# Composing a Binder Surface for a Mixed Strand-and-Loop Site on a Bacterial Cupin

## The chemical problem

The target was a bacterial cupin, and the binder was a minibinder of 71 residues. The site offers little that is uniform. A short stretch of strand supplies an exposed aromatic ring and an arginine, while the surrounding loops bring prolines, threonines, glycines and two acidic residues. A binder therefore has to cover small greasy patches, satisfy exposed backbone polar groups and answer charges of both signs, all in a small area. Structures and binding outcomes alike were predicted by computer here, not measured.

Target sequence: MDNRSHREFHPVDPDDGWQVPSGYPDGIQQKVLAGGLDEGGRRGLRTRLLRFDPGSFTTRPFVHDYWEEVVLVSGDLEVGGQPFTPLTYACRPPGVAHGPFRSVGGCVLFEVHYFGPGEGDPA

Starting binder sequence: RPDREPSARDAARALRDSGDPRSQAIARQVMRDHAAVVRLRAAGGPAYERSLRDFARALDDLNDQYDYNQQ

Computed backbone of the complex, before any changes:
Amino acid sequence: MDNRSHREFHPVDPDDGWQVPSGYPDGIQQKVLAGGLDEGGRRGLRTRLLRFDPGSFTTRPFVHDYWEEVVLVSGDLEVGGQPFTPLTYACRPPGVAHGPFRSVGGCVLFEVHYFGPGEGDPA
Amino acid sequence: RPDREPSARDAARALRDSGDPRSQAIARQVMRDHAAVVRLRAAGGPAYERSLRDFARALDDLNDQYDYNQQ
Repeated sequence: MDNRSHREFHPVDPDDGWQVPSGYPDGIQQKVLAGGLDEGGRRGLRTRLLRFDPGSFTTRPFVHDYWEEVVLVSGDLEVGGQPFTPLTYACRPPGVAHGPFRSVGGCVLFEVHYFGPGEGDPA
Repeated sequence: RPDREPSARDAARALRDSGDPRSQAIARQVMRDHAAVVRLRAAGGPAYERSLRDFARALDDLNDQYDYNQQ
């Protein structure tokens, strides 16, 4: 995909490029670092930061059709009521429910999303 | 039908607008404790850590009261 061209070490702008992802509550925003997903077509690769403002939470677990690998980089995160601090890692295959989430002080996650071989492939 | 998750802000607003003094007091406490976390975050330290614990308790109270009011 053209949106994953080589880009060497560079500062990440902490202020630009944050958007609330579809279906997320206000206080949870993403910043796409590379790539993107076509969820309808079930293809692509996405690398993003996900940021929780202090007190942000969700009430229901998430489930999605893509793989997710995530590292808690900074701050605090509760998942299903269990607290975690940096560095903590999770790998979630498609269809695995996860959450609900809460961050009392706010947090930043580094996330990679992708579809497995054959997903979204016509053949 | 595009549904959004209710936010902590939505829950606090619902309690504030409920007409119930207990719910309103909880909403006010959540707003005060949130402001303390935001104010103290850059400095960190024991005061900030205390503000996190206070805010966590206020958020628990918010969720409990919000759920009670939905019954």

In the starting model, helix 3 of the binder supplied most of the nonpolar contact. Leu52, Phe55 and Ala56 lay against the target's Val104, Phe55 also covered Pro54 and Gly55, and Leu59 met Gly55. Asp60 paired with the target's Arg102. From helix 1, Ala8 touched Phe57 and Arg9 formed a salt bridge with Asp26. In the N-terminal loop, Arg4 also bridged to Asp26, and Glu5 hydrogen-bonded to Thr59. Val37, on helix 2, rested on Pro54.

## H34R

Replacing His34, on helix 2 of the binder, with Arg came out ahead in the prediction, and the edit was carried forward. The histidine had only grazed the target's Pro54, whereas Arg34 made a side-chain hydrogen bond to that residue's backbone. The longer, polar side chain probably suited a loop with exposed backbone groups.

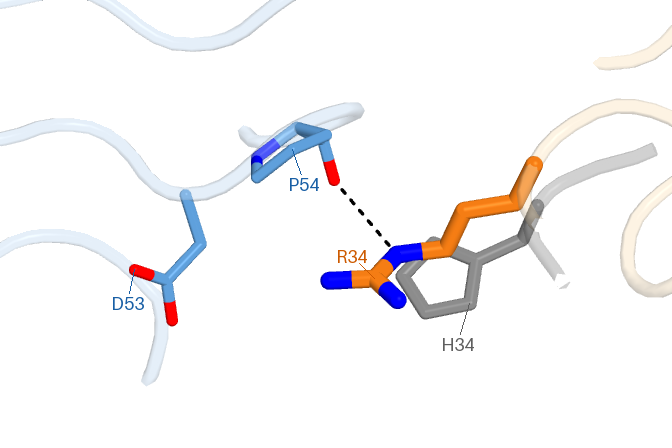
Close-up of H34R, with the old side chain gray, the new one orange and the target's Asp53 and Pro54 blue. Here and below, any dashes link polar atoms that lie close in one sampled model; the description keeps to bonds found in a majority of the models.

## F55L

Exchanging Phe55, on helix 3, for Leu was predicted to diminish binding, so the working design kept its phenylalanine. Phe55 had covered the target's Pro54, Gly55 and Val104; Leu55 kept only Val104. Val37 newly met Pro54, and Glu5 gained a hydrogen bond to the backbone of Arg60, but neither made up the difference. The smaller side chain's lost coverage is a likely reason.

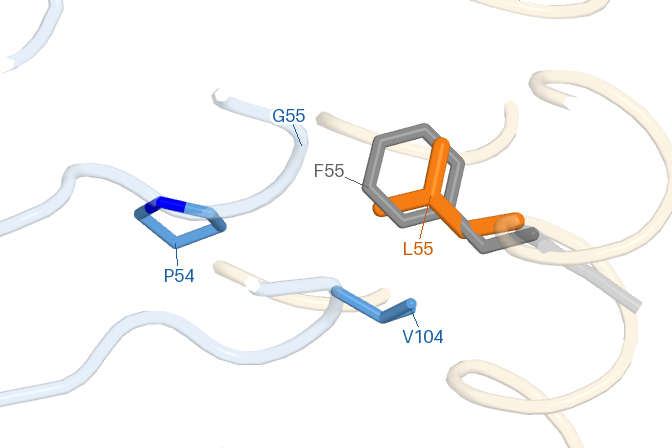
Close-up of F55L, with the target's Pro54, Gly55 and Val104.

## A11Y

Putting Tyr in place of Ala11, on helix 1, brought a predicted gain, and Tyr11 joined the working design. Alanine had made no steady contact with the target, while the tyrosine lay against Phe57. A large side chain that could cover an exposed aromatic residue plausibly accounts for the result.

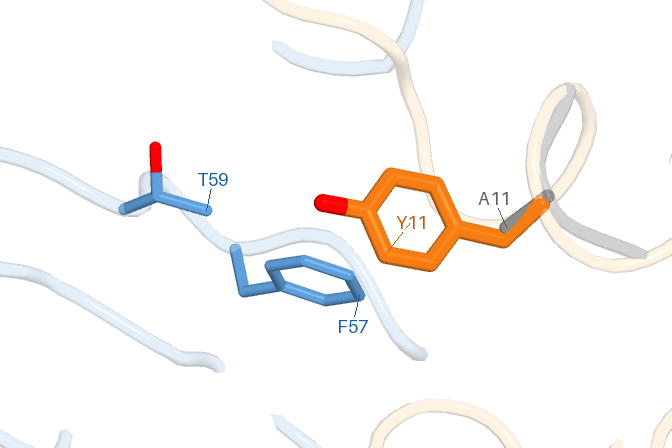
Close-up of A11Y, with the target's Phe57 and Thr59.

## F55L beside Tyr11

The same helix 3 edit, F55L, was now made in the presence of Tyr11, and predicted binding was essentially unchanged. Phe55 stayed in the working design. Leu55 again gave up Pro54 and Gly55 while keeping Val104. This time Tyr11 also reached Thr59, Val37 met Pro54 and Leu62 met Phe57. These added contacts may have offset the lost coverage.

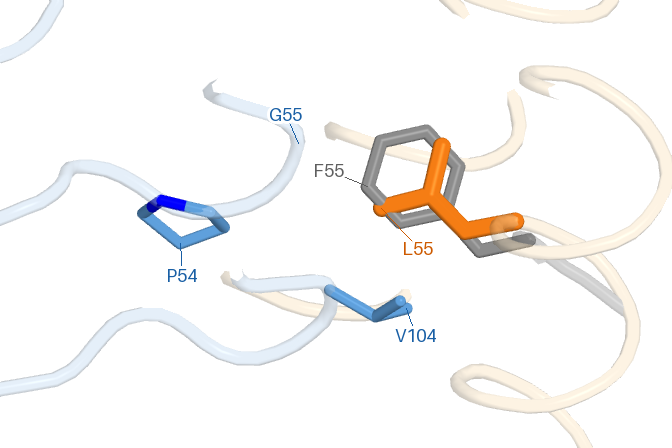
Close-up of F55L in the design carrying Tyr11, with the target's Pro54, Gly55 and Val104.

## S7G

Changing Ser7, in the binder's N-terminal loop, to Gly made no real difference in the prediction, and the serine was retained. Ser7 had only brushed the target's Pro25 and Asp26; Gly7 brushed Pro25 and Phe57 just as lightly. Arg34 also settled against Pro54. With so little contact at stake at position 7, a neutral result was unsurprising.

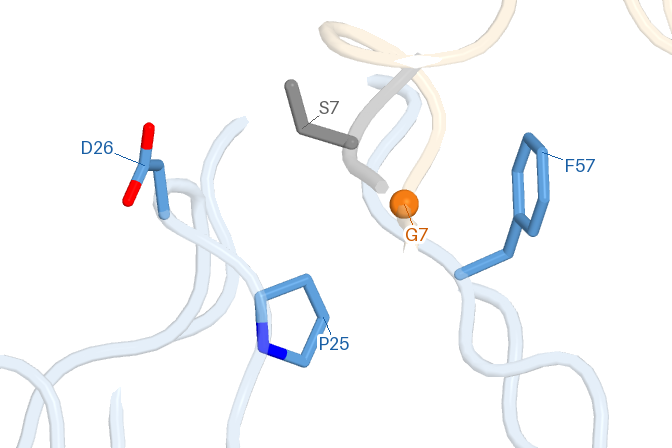
Close-up of S7G, with the target's Pro25, Asp26 and Phe57.

## S7K

Lysine at the same loop position, in place of Ser7, came out behind in the prediction, and the working design stood. On paper the edit looked helpful: Lys7 lay against Pro25 and Asp26 and formed a salt bridge with that aspartate, while Pro6 gained contact with Thr59. Arg4, however, lost its contact with Gly23. The contacts do not fully explain the loss, though another positive charge near Asp26 may have been redundant beside Arg4 and Arg9.

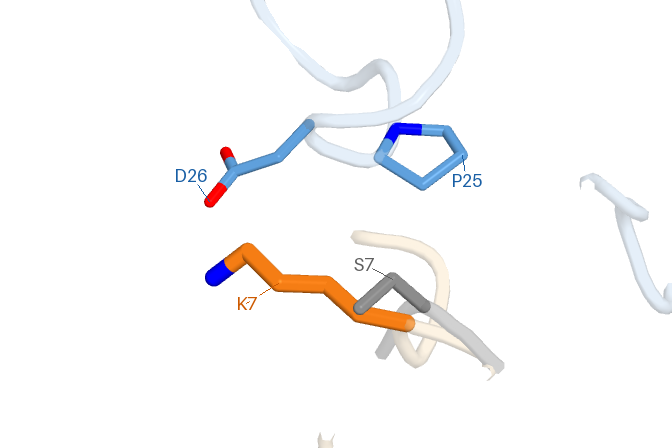
Close-up of S7K, with the target's Pro25 and Asp26.

## E5D

Shortening Glu5, in the N-terminal loop, to Asp left predicted binding about where it was, and glutamate remained. Asp5 preserved the contacts with the target's Pro25, Thr58 and Thr59, including hydrogen bonds to the side chain and backbone of Thr59. It also added a backbone-to-backbone hydrogen bond with Gly23. Both residues carry the same negative charge, which fits their similar outcomes.

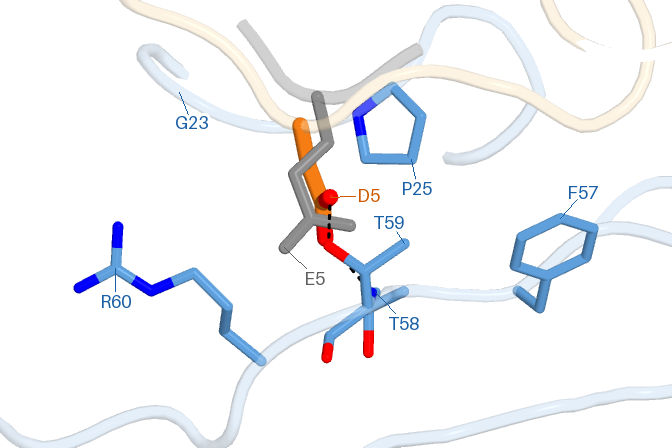
Close-up of E5D, with the target's Gly23, Pro25, Phe57, Thr58, Thr59 and Arg60.

## V37W

Trp in place of Val37, on helix 2, brought a large predicted loss, and valine stayed. Val37 had made light contact with the target's Pro54, Val104 and Gly105. With tryptophan, the prediction no longer settled on a dependable placement of the binder, so no new contacts can be read from it. The much larger side chain was probably too bulky for this spot.

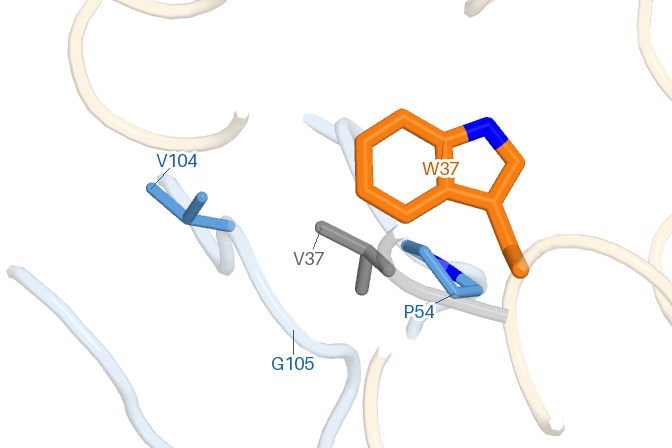
Close-up of V37W, laid onto the earlier design's pose, with the target's Pro54, Val104 and Gly105.

## A8E

Introducing Glu at Ala8, on helix 1, produced no clear change in predicted binding, and the alanine was kept. Ala8 had rested on the target's Phe57; Glu8 held that contact and extended to Gly55. Meanwhile, Arg34 lost its hydrogen bond to the backbone of Pro54. The wider local contact and the lost hydrogen bond may have balanced out.

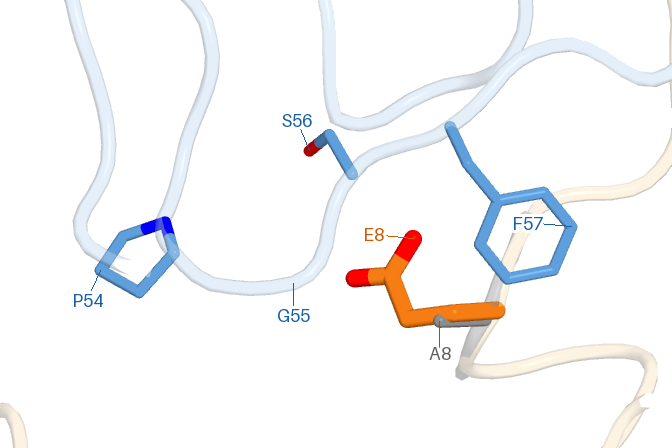
Close-up of A8E, with the target's Pro54, Gly55, Ser56 and Phe57.

## Y11L

Substituting Leu for Tyr11, on helix 1, was predicted to bind about as well as the working design, which kept its tyrosine. Leu11 only skimmed the target's Phe57, where Tyr11 had covered it, but Arg34 gained contact with Pro54. An aromatic ring thus did not appear essential here; a sizeable nonpolar side chain may be enough.

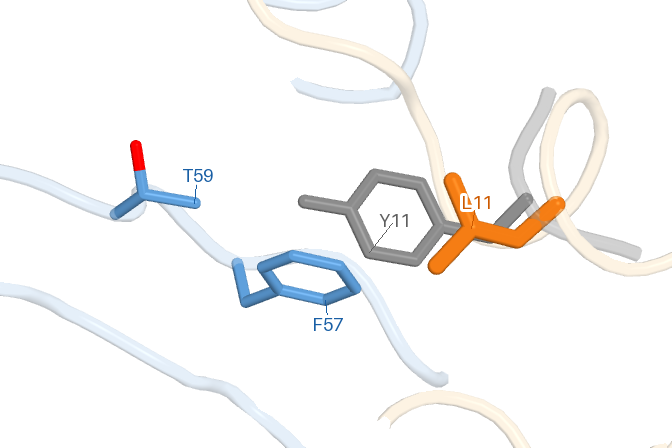
Close-up of Y11L, with the target's Phe57 and Thr59.

## A8W

Trp at position 8 of helix 1, replacing Ala8, was level with the working design in the prediction and was not adopted. Trp8 covered the target's Gly55 as well as Phe57, and Arg4 gained contact with Pro25. As with glutamate at this position, broader contact brought no predicted benefit. Nothing in the contacts shows why.

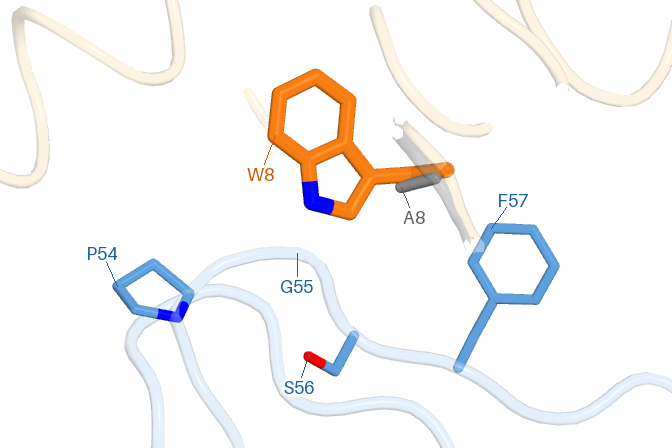
Close-up of A8W, with the target's Pro54, Gly55, Ser56 and Phe57.

## E5Q with F55L

This variant combined two edits, Glu5 to Gln in the N-terminal loop and Phe55 to Leu on helix 3. Together they were predicted to improve binding, and both entered the working design.

Glu5 had touched Pro25, Thr58 and Thr59 and hydrogen-bonded to Thr59. Gln5 kept the hydrogen bonds to Thr59's side chain and backbone, added one to the backbone of Arg60, and shared a backbone-to-backbone bond with Gly23. It also lay against Arg60. Leu55 again kept only Val104 of Phe55's contacts. Elsewhere, Ser7 met Pro25, Tyr11 met Thr59 and Arg34 met Pro54.

F55L alone had been neutral on this same background, so the gain depended on E5Q, either by itself or in concert with Leu55. E5Q was not tested alone. An uncharged, polar glutamine plausibly suits a loop rich in backbone hydrogen-bonding groups.

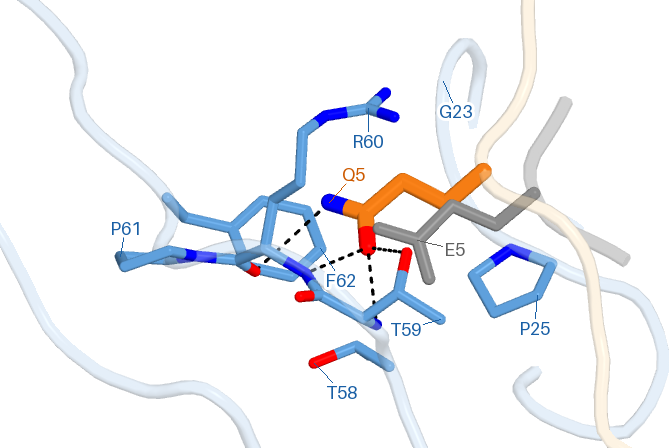
Close-up of E5Q, with the target's Gly23, Pro25, Thr58, Thr59, Arg60, Pro61 and Phe62.

## N63L

Leu in place of Asn63, on helix 3, gave no meaningful predicted change, and asparagine remained. Asn63 had barely met the target's Phe57, while Leu63 lay firmly against it. Gln5, however, lost its hydrogen bond to the side chain of Thr59. The added nonpolar contact may have been offset by that loss.

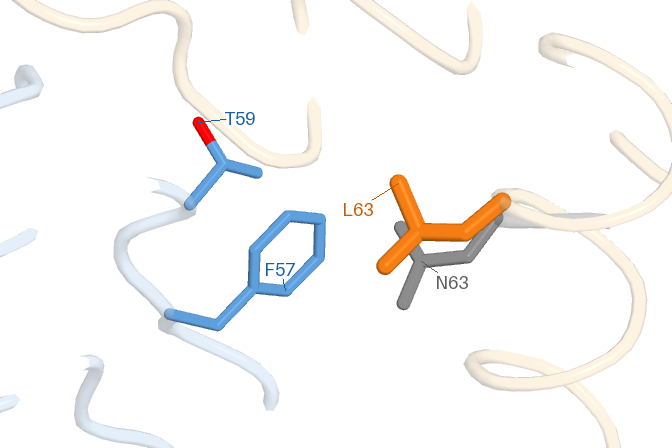
Close-up of N63L, with the target's Phe57 and Thr59.

## A56G

Trimming Ala56, on helix 3, to Gly was predicted to leave binding much the same, and the alanine was retained. Ala56 had rested on the target's Val104. Gly56 gave up that contact, but its backbone hydrogen-bonded to Arg102. One small contact was exchanged for another, consistent with the neutral result.

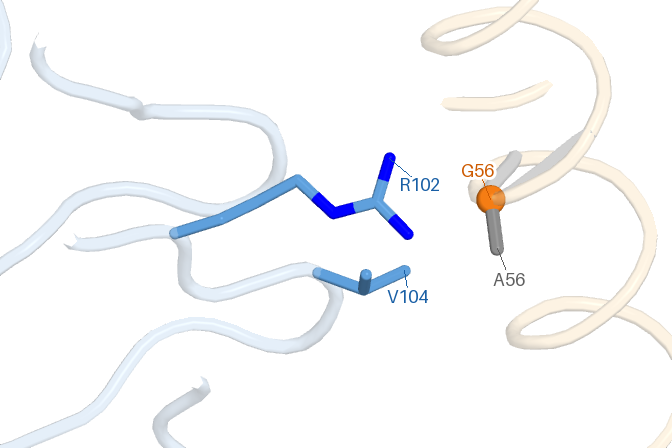
Close-up of A56G, with the target's Arg102 and Val104.

## S7G beside Gln5 and Leu55

The loop edit S7G, now made alongside Gln5 and Leu55, was predicted to boost binding, and Gly7 was carried forward. Ser7 had been touching the target's Pro25 and Asp26; Gly7 only brushed Pro25 and Phe57. The improvement therefore did not come from richer contact at position 7.

Its neighbors changed more. Pro6 gained a backbone hydrogen bond to Thr59, and Arg9 moved its salt bridge from Asp26 to Asp53 while still lying against Asp26. Gln5 lost its hydrogen bond to Thr59's side chain. The smaller glycine may have let the loop settle differently, though why this helped only on the later background remains unclear.

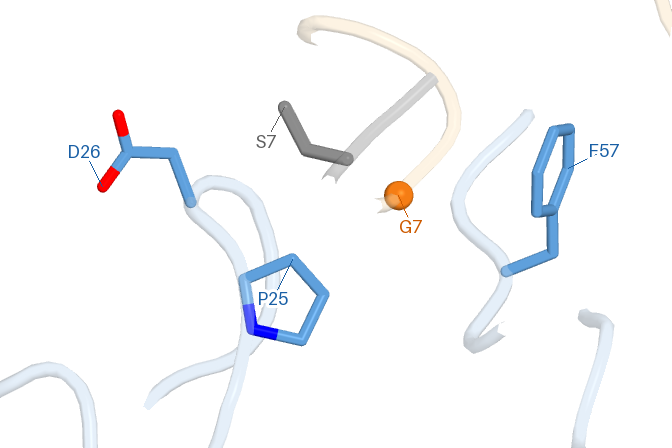
Close-up of S7G in the design carrying Gln5 and Leu55, with the target's Pro25, Asp26 and Phe57.

## Q71R

Changing Gln71, in the C-terminal loop, to Arg had no appreciable predicted effect, so glutamine stayed. Neither residue made steady contact with the target, which offers a simple explanation.

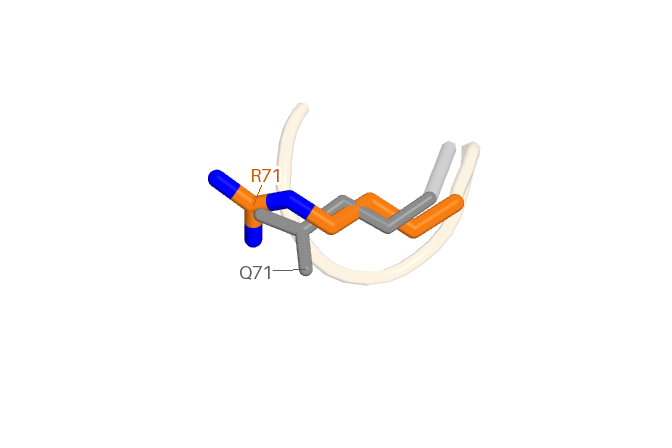
Close-up of Q71R, where no target residue is close enough to be drawn.

## N63I

Isoleucine at Asn63, on helix 3, performed on a par with the working design in the prediction, and the asparagine was kept. Both residues lay against the target's Phe57. As with leucine here, a more nonpolar side chain brought no predicted advantage, perhaps because Phe57 already had several nonpolar neighbors.

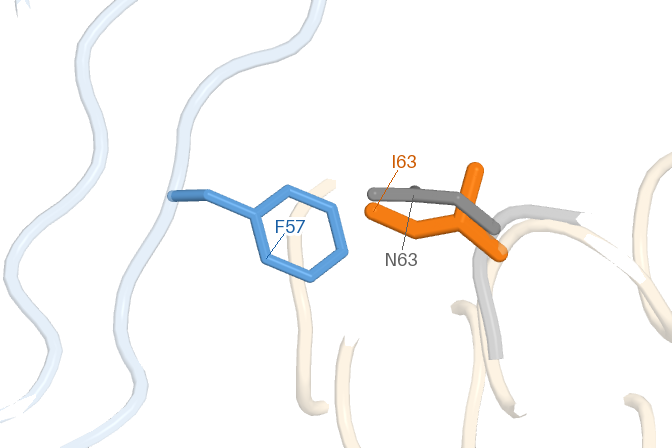
Close-up of N63I, with the target's Phe57.

## R4K

Lysine in place of Arg4, in the N-terminal loop, neither helped nor hurt appreciably in the prediction, and arginine remained. Arg4 had lightly touched Gly23, Tyr24, Pro25, Asp26 and Arg60. Lys4 lay against Tyr24 and Pro25 and formed a salt bridge with Asp26. Both side chains are positively charged, which may be why they proved interchangeable.

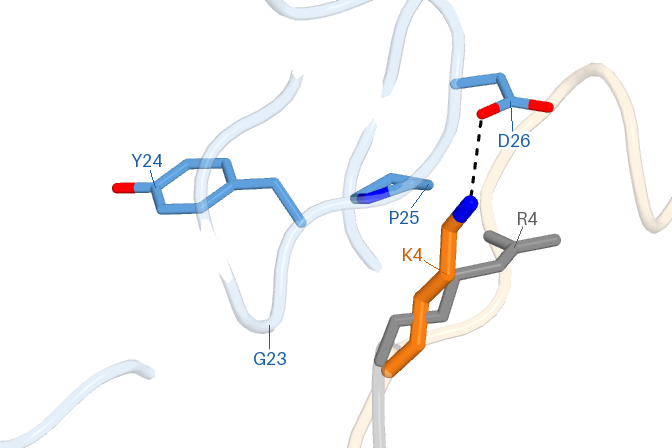
Close-up of R4K, with the target's Gly23, Tyr24, Pro25 and Asp26.

## The resulting design

The best design overall carried H34R, A11Y, E5Q, F55L and S7G. It came out far ahead of the starting design in the prediction, with a confidently modelled interface.

Final binder sequence: RPDRQPGARDYARALRDSGDPRSQAIARQVMRDRAAVVRLRAAGGPAYERSLRDLARALDDLNDQYDYNQQ

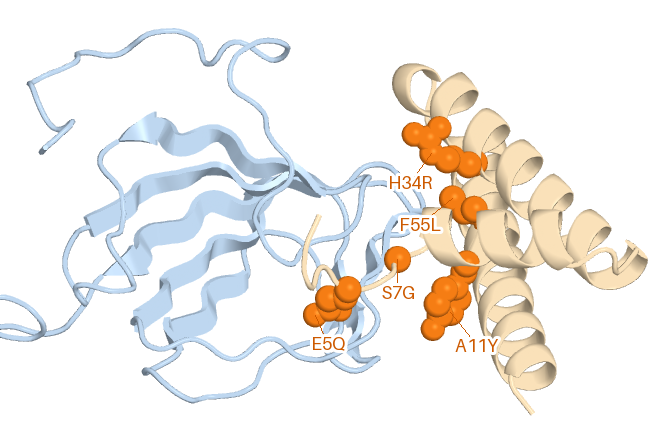
The whole final complex, with the target pale blue, the binder pale orange and the side chains that differ from the start shown as orange spheres.

## What this target wants from a binder

The predictions favor a nonpolar helix 3. In the final model, Leu52, Leu55 and Ala56 covered the target's Val104, while Leu59 and Leu62 lay against Phe57. Position 55 accepted leucine once Tyr11 was present, but not before. Across from Arg102, the acidic Asp60 supplied a matching charge, although that position was never varied.

On helix 1, position 11 favored a sizeable side chain over alanine, with tyrosine and leucine predicted to be equivalent. Position 8 tolerated alanine, glutamate and tryptophan alike, so added bulk there earned nothing. Arg9 answered the target's acidic loop residues. On helix 2, a long polar side chain at position 34 was favored for reaching the backbone of Pro54, and Arg41 did the same for Gly105, though it was never tested by substitution.

In the N-terminal loop, glutamine at position 5 appeared in a favorable pair of edits, but its separate contribution is unknown. Position 7 favored glycine only on the later background.

The clearest thing to avoid is tryptophan at position 37, where compact valine was strongly preferred. Lysine at position 7 was also disfavored, despite its salt bridge. More broadly, extra contact was no guarantee of a better prediction: a new side chain had to suit its neighbors as well as the target residue it touched.